# Nanobody mutants against Bacillales acetyl-CoA acetyltransferase

Target sequence: MGIQAGMQQRVLYQADNQYVQNLKSVRHHLHNVCRQHVNQLVQVQTMDGQIVTGRILGCDRGLFYLGVQQHGGQRAFFGSSDEAILTLVLYELLVITLLYT

Starting nanobody, numbered sequentially along the chain: QLQLVESGGGLVQPGGSLRLSCEASGSISSFHMLAWYRQAPGKQRELVAWISNEYSTIYADSVKGRFTISRDNAKNTVYLQMNSLRPEDTAIYYCAAWRPDGRLLKGHWGKGTPVTVSS

Modelled complex:
């Protein structure tokens, strides 16, 4: 009779359950904000102190996509594409403020 | 340089359908995001839909339930199926492909294909 070899494992890190539930709730909420406000102009504040203005393009895979105008409006007048997409880490977002125009 | 060429635009009656195609000159599988934008006369260019390389999709509220974005990596082609078309969908439709460059995505744009929805 052979003895079947087993693989041993040791958990090096396990996230706290309450922390995981909070992240899932935040993720769900931010995805809804993104879907409900596509193309709308917002100001975003992040944990690292960025304050950025742009148009919401959506969220995917833990990233928040913000359409921003590159600094250099003279180039935009000549018909070149001046829009870029800023990728922000979704869980680093502190405030998203809708800017009415 | 990646080149994007749109086709399938034209004149269509309200309630009708069109399918736009965007053929890329190279592989689209490496691009983070593929998108359709549109620009109506006198208005800013706006996002219509995008599709990620993981097939996640986002739609502008004005087109939800009527438009479907899709991609075929083997053909290096992005599609926009437009159903239940309305006069306010009249615009030049642009294909865009977005590739990472630091914290930004840099865009590659097609020349656009015009769509007119009128009686």
């Amino acid at each position: 009779m052979g003895i079947q070899a087993g693989m041993q494992q040791r958990v090096l890190y396990q996230a706290d359950n309450q922390y995981v539930q909070n992240l899932k709730s935040v993720r769900h909420h931010l995805h809804n904000v993104c879907r409900q406000h596509v193309n709308q102009l917002v100001q975003v504040q992040t944990m690292d102190g960025q304050i950025v203005t742009g148009r919401i393009l959506g969220c995917d895979r833990g990233l928040f996509y913000l359409g921003v105008q590159q600094h250099g409006g003279q180039r935009a007048f000549f018909g070149s594409s001046d829009e870029a997409i800023l990728t922000l880490v979704l869980y680093e977002l502190l405030v998203i403020t809708l800017l009415y125009t | 340089q990646l080149q994007l060429v749109e086709s399938g635009g034209g004149l269509v009656q309200p309630g009708g359908s069109l399918r736009l195609s965007c053929e890329a000159s190279g592989s689209i599988s490496s691009f983070h995001m593929l998108a359709w934008y549109r620009q109506a006369p006198g208005k800013q260019r706006e996002l219509v839909a995008w599709i990620s390389n993981e097939y996640s999709t986002i739609y502008a509220d004005s087109v939800k339930g009527r438009f479907t974005i899709s991609r075929d990596n083997a053909k290096n082609t992005v599609y926009l199926q437009m159903n239940s078309l309305r006069p306010e969908d009249t615009a030049i439709y642009y294909c865009a492909a977005w590739r990472p460059d630091g914290r930004l995505l840099k865009g590659h744009w097609g020349k656009g294909t015009p769509v007119t929805v009128s009686s």

All structures and binding effects here are computed predictions, not experimental measurements.

## The CDR2 and CDR3 contacts

Were the binder to carry S56G+L105I, how would it fare? Its S56 hydrogen-bonds to target D60, while its L105 rests against target Y65, I85 and T87 and pairs backbones with I85.

Result: Likely far worse than the start, which remains the working design. The mutant cannot be placed reliably. Losing the hydroxyl or branching next to the paired backbone could be responsible.

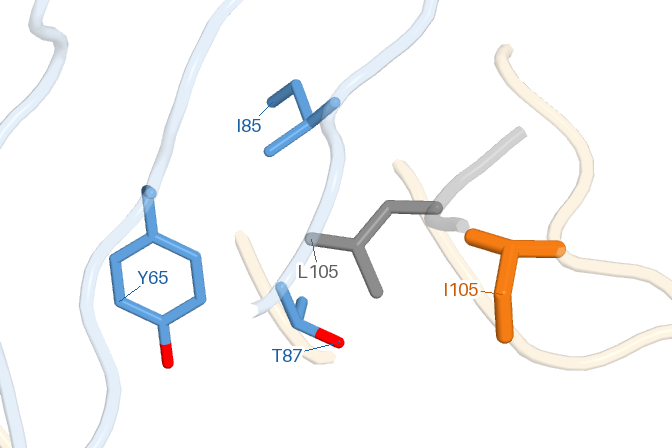
L105I overlaid on the earlier pose, with the old side chain gray, the new one orange and target Y65, I85 and T87 blue. Here and below, any dashes link polar atoms that lie close in one sampled model; a bond that most other predictions lack is treated as absent in the text.

Would W50H+R103I hurt the binder's grip? Binder W50 hydrogen-bonds to the target's L57 backbone and lies against G58, D60 and Y65. Binder R103 hydrogen-bonds to target Q50 and pairs backbones with T87.

Result: Yes, predicted binding weakens greatly, and no dependable complex emerges. Histidine may cover too little surface, and isoleucine cannot form side-chain hydrogen bonds.

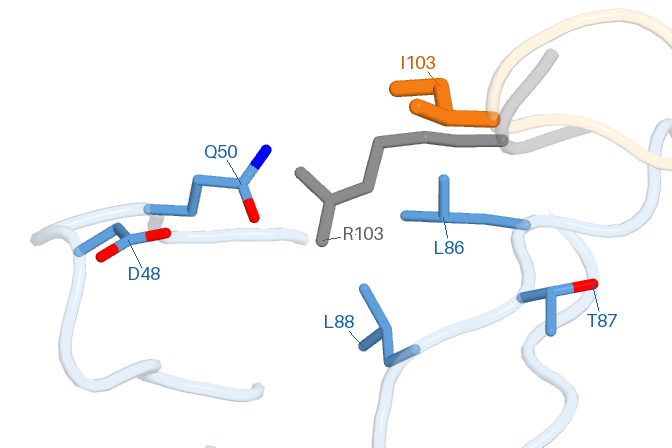
R103I beside target D48, Q50, L86, T87 and L88.

What verdict describes the predicted effect of S52R+E54D+Y59W? Binder E54 forms a salt bridge with target R61. Binder S52 only grazes target D60 and R61, as binder Y59 does target V38.

Result: Decline. The binding geometry is uncertain, but two bulkier residues may crowd the site, or the shorter acid may reach R61 poorly.

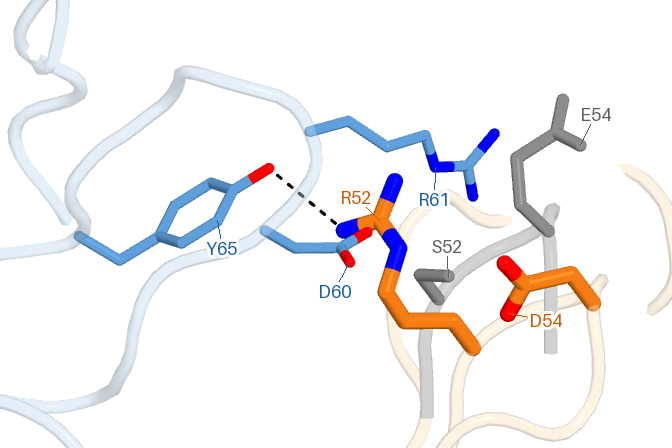
S52R+E54D near target D60, R61 and Y65.

With R103D+L105V, does binding go down? Binder R103 and L105 pair backbones with the target strand at T87 and I85, and the leucine also meets target Y65.

Result: Yes, predicted binding drops steeply, leaving no trustworthy pose. Charge reversal or valine's shorter reach might loosen this pairing.

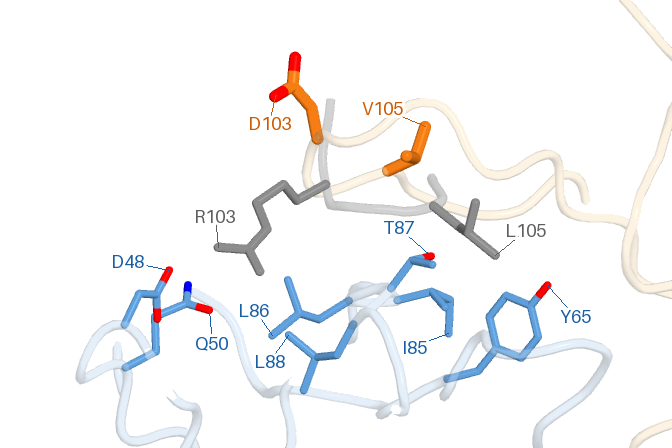
R103D+L105V with target residues including D48, Q50, Y65, I85 and T87.

## Around target R61 and Y65

How would a binder carrying S30G+N53D+W98Y fare? Its S30 has no lasting contact, its N53 hydrogen-bonds to target R61, and its W98 covers target A84 and I85.

Result: Likely better, and this becomes the working design. D53 forms a salt bridge with R61, while Y98 keeps only I85. Binder W50 gains target C59, and the binder's T57 backbone hydrogen-bonds to target R35. Charge pairing may help, but no single mutation can be credited.

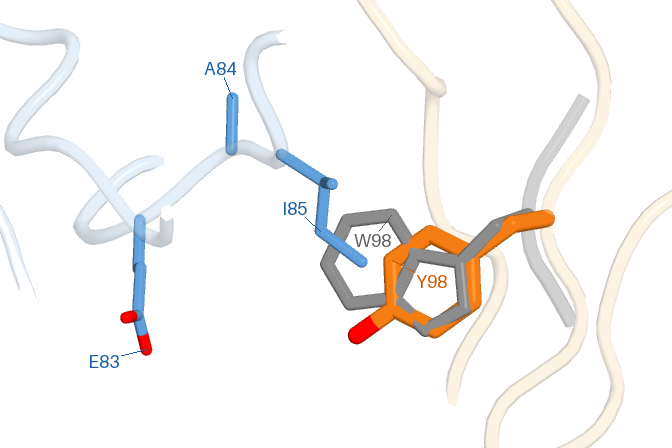
W98Y beside target E83, A84 and I85.

Would S52L+Y59I hurt the grip? Binder S52 now hydrogen-bonds to target D60, and binder Y59 skims target V38.

Result: Yes, modelled binding weakens greatly. L52 presses on D60, and I59 makes no stable contact. Binder H32 loses its hydrogen bonds to target R61 and Y65, and binder K64 nears the like-charged target R35. Covering a carboxylate with hydrocarbon is plausibly costly.

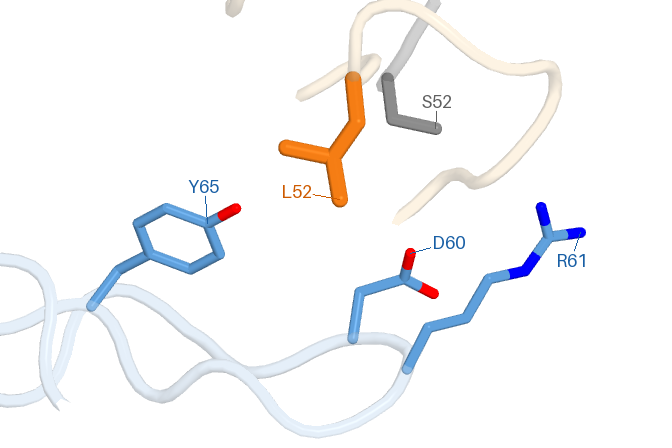
S52L near target D60, R61 and Y65.

What is expected of H32Y+D53S+E54G? Binder H32 hydrogen-bonds to target R61 and Y65 and leans on the latter, while both binder acids form salt bridges with R61.

Result: Decline. Y32 keeps only the Y65 contacts, and S53 and G54 scarcely reach R61. Leaving that arginine without partners is the likely cost.

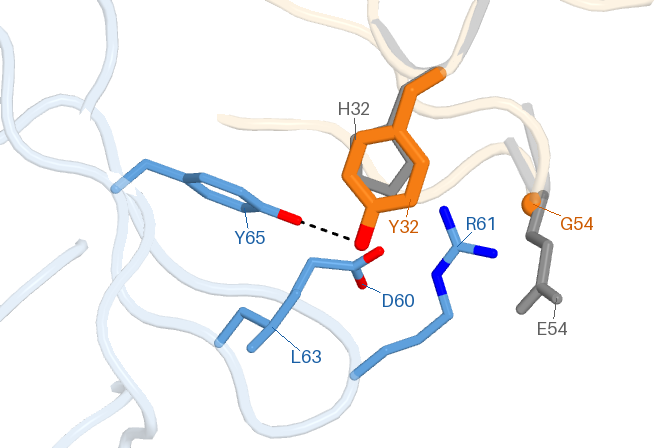
H32Y+E54G with target D60, R61, L63 and Y65.

If H32N+M33F is introduced, does binding go down? Binder H32 links target R61 and Y65, and binder M33 touches target I85.

Result: Yes, it is predicted to drop. F33 meets both Y65 and I85, but N32 holds no steady contact. The extra packing apparently fails to replace histidine's contribution.

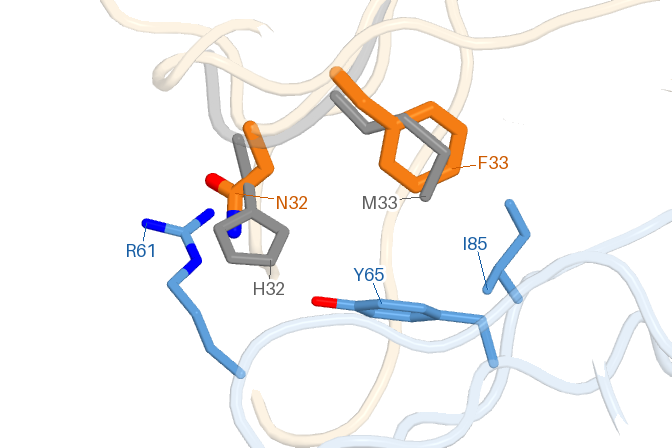
H32N+M33F near target R61, Y65 and I85.

Were the binder to carry just D53S+E54G, replacing both acids paired with target R61, how would it fare?

Result: Likely worse than the working design. Both new residues merely brush R61, and binder H32 loses its hydrogen bond to it. This decline needs no mutation at position 32, suggesting that negative charge here matters.

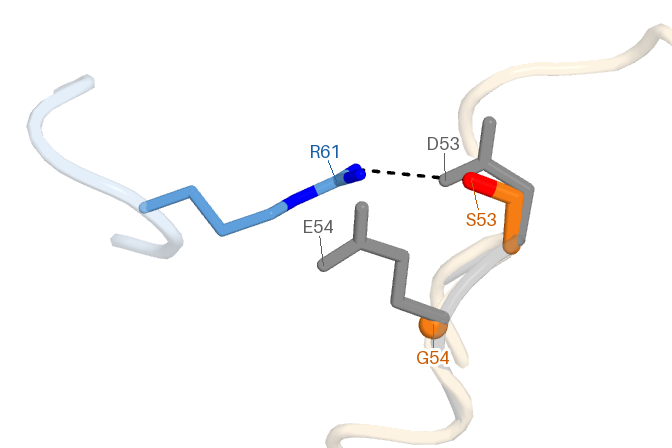
D53S+E54G beside target R61.

Would G30S+D53T loosen the grip? Binder G30 has no regular partner, while binder D53 pairs with target R61.

Result: Yes, predicted binding weakens. Neither new residue makes a lasting contact. Binder H32 loses its bond to R61, and binder W50 loses target G58 and C59, so the disturbance may spread beyond the salt bridge.

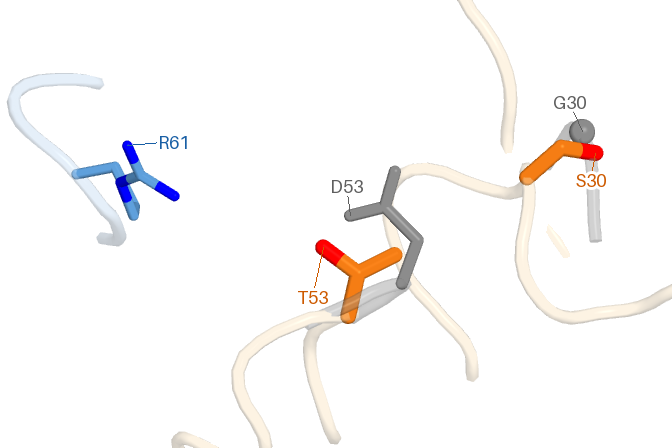
G30S+D53T with target R61.

## Packing along the target's strands

Which word sums up the prediction for H32F+W50V? Binder H32 hydrogen-bonds to target R61 and Y65. Binder W50 bonds to the target's L57 backbone and covers G58, C59, D60 and Y65.

Result: Decline, and a large one. No reliable arrangement is found. Neither new side chain can hydrogen-bond, and valine probably leaves much of tryptophan's space empty.

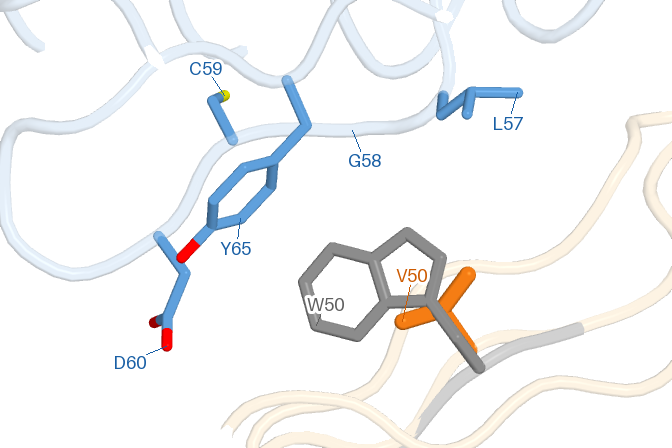
W50V against target L57, G58, C59, D60 and Y65.

Does binding go down with D53S+L105T? Binder D53 pairs with target R61, and binder L105 nestles among target Y65, I85 and T87.

Result: Yes, computed binding falls sharply. S53 hardly meets R61, and T105 keeps the backbone bond to I85 but loses the packing. Binder S56 loses its bond to target D60, which now lies near the like-charged binder E54. Threonine is probably too small and polar for leucine's place.

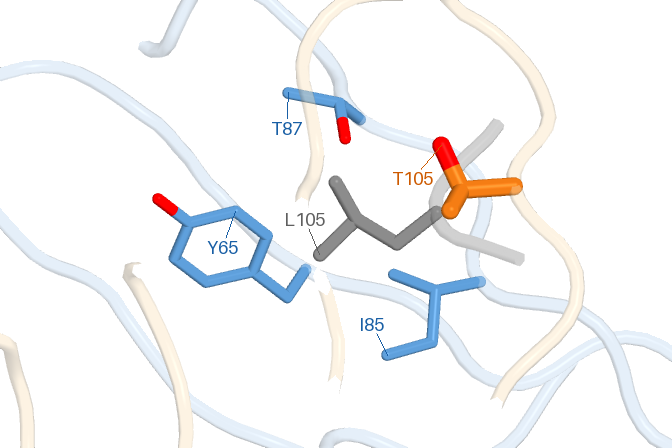
L105T among target Y65, I85 and T87.

How would the binder fare with I58M+Y98W? Its I58 rests on target R35, and its Y98 on target I85.

Result: Likely better, and both mutations enter the working design. M58 reaches target R35, V38 and G58, and W98 spans target E83, A84 and I85. Broader packing seems to outweigh the loss of binder T57's backbone bond to R35, though each mutation's share is unknown.

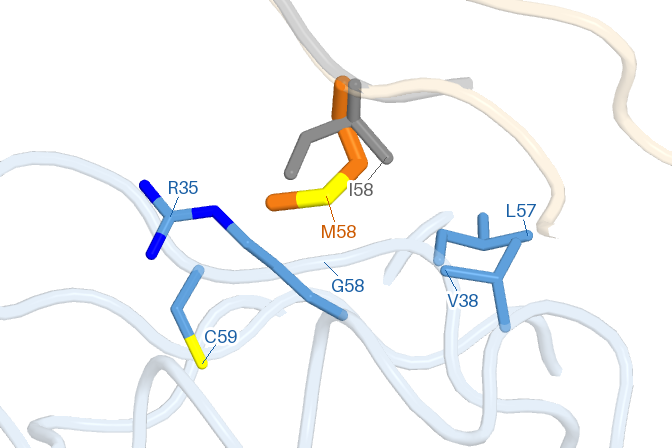
I58M with target R35, V38, L57, G58 and C59.

## The R61 loop and the strand beside CDR3

Would D53N+P100K hurt the grip? In the current working design, neither binder residue contacts the target steadily.

Result: No, predicted binding improves, and this mutant becomes the working design. N53 hydrogen-bonds to target R61, while K100 lightly brushes target L63 and T87. The regained bond or a loop freed from proline's constraint could explain the gain.

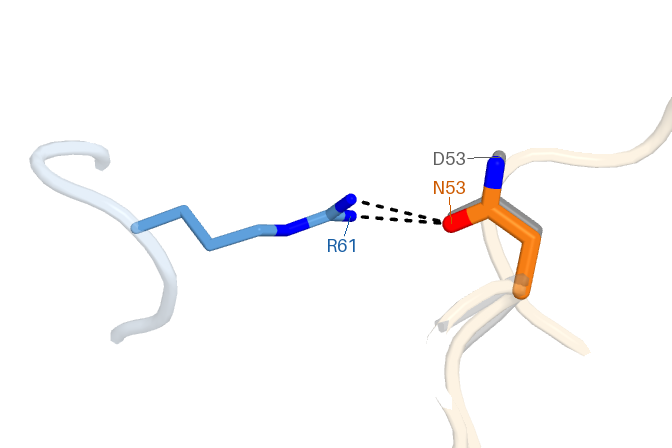
D53N beside target R61.

What verdict fits the expected effect of N53D+W98Y+L105E? Binder N53 bonds to target R61, binder W98 covers target E83 through I85, and binder L105 sits against target Y65, I85 and T87.

Result: Decline, by a wide margin. D53 gains a salt bridge, Y98 touches only I85, and E105 retains just its backbone bond. Since N53D and W98Y appear in an earlier improvement, suspicion falls on placing glutamate's charge against a largely nonpolar patch.

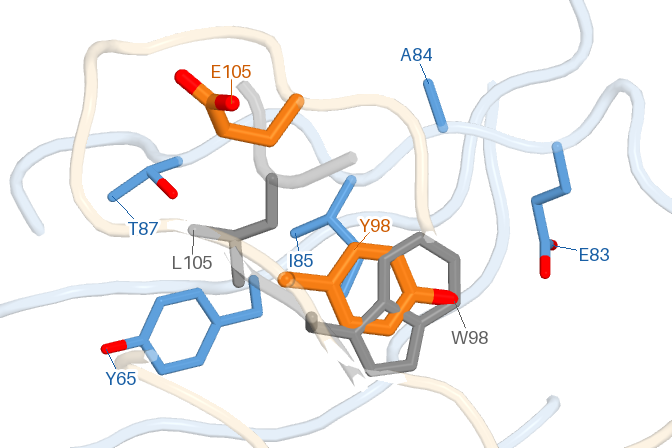
W98Y+L105E with target Y65, E83, A84, I85 and T87.

If W98V+R103Q is introduced, does binding go down? Binder W98 lies across target E83, A84 and I85, and binder R103 holds target T87 through its backbone.

Result: Yes, predicted binding drops heavily. Without a credible pose, contacts cannot explain why, though valine is probably too small to span that strand.

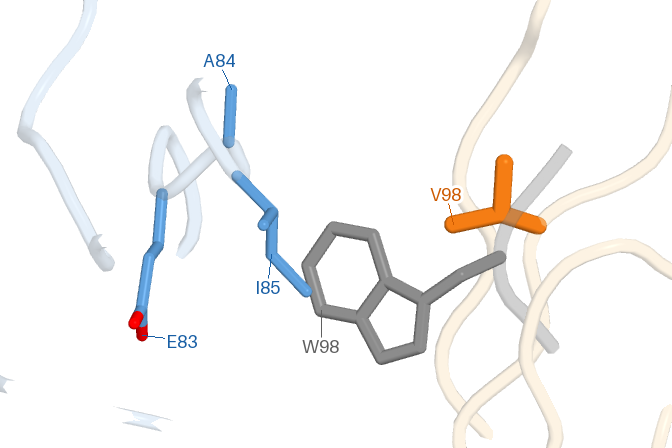
W98V overlaid on the earlier pose, beside target E83, A84 and I85.

## What the target wants

The best design differs from the start by S30G+I58M+P100K and is predicted to bind far better, with a confidently modelled interface.

Its sequence: QLQLVESGGGLVQPGGSLRLSCEASGSISGFHMLAWYRQAPGKQRELVAWISNEYSTMYADSVKGRFTISRDNAKNTVYLQMNSLRPEDTAIYYCAAWRKDGRLLKGHWGKGTPVTVSS

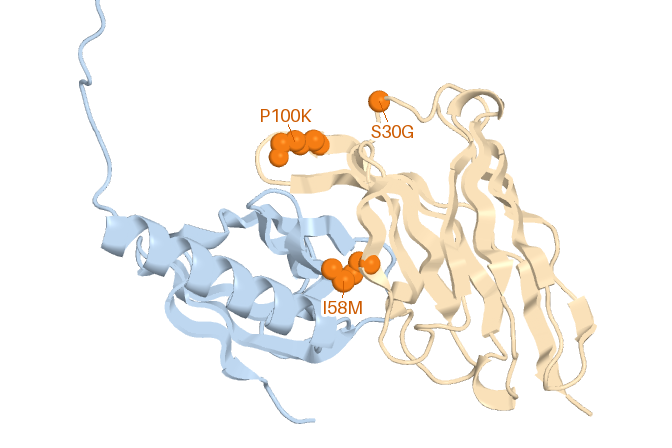
The final complex, with the target pale blue, the binder pale orange and side chains that differ from the start as orange spheres.

The predictions favor a CDR3 that pairs backbones with target I85 and T87 through binder positions 105 and 103. Leucine supplies the packing at 105, and 98 suits a large aromatic, with tryptophan covering the most. On the target's L57 to D60 strand, they favor binder W50 for breadth and a hydrogen bond, with flexible M58 reaching toward target R35 and V38.

The polar patch calls for matching binder residues: small serines at 52 and 56 near target D60, histidine at 32 for target Y65, and E54 with asparagine or aspartate at 53 for target R61.

The predictions argue against shrinking binder W50, crowding target D60, stripping target R61 of partners, replacing binder R103, or putting a β-branched or acidic residue at binder position 105. Every mutant combines mutations, so these preferences for individual positions remain inferences.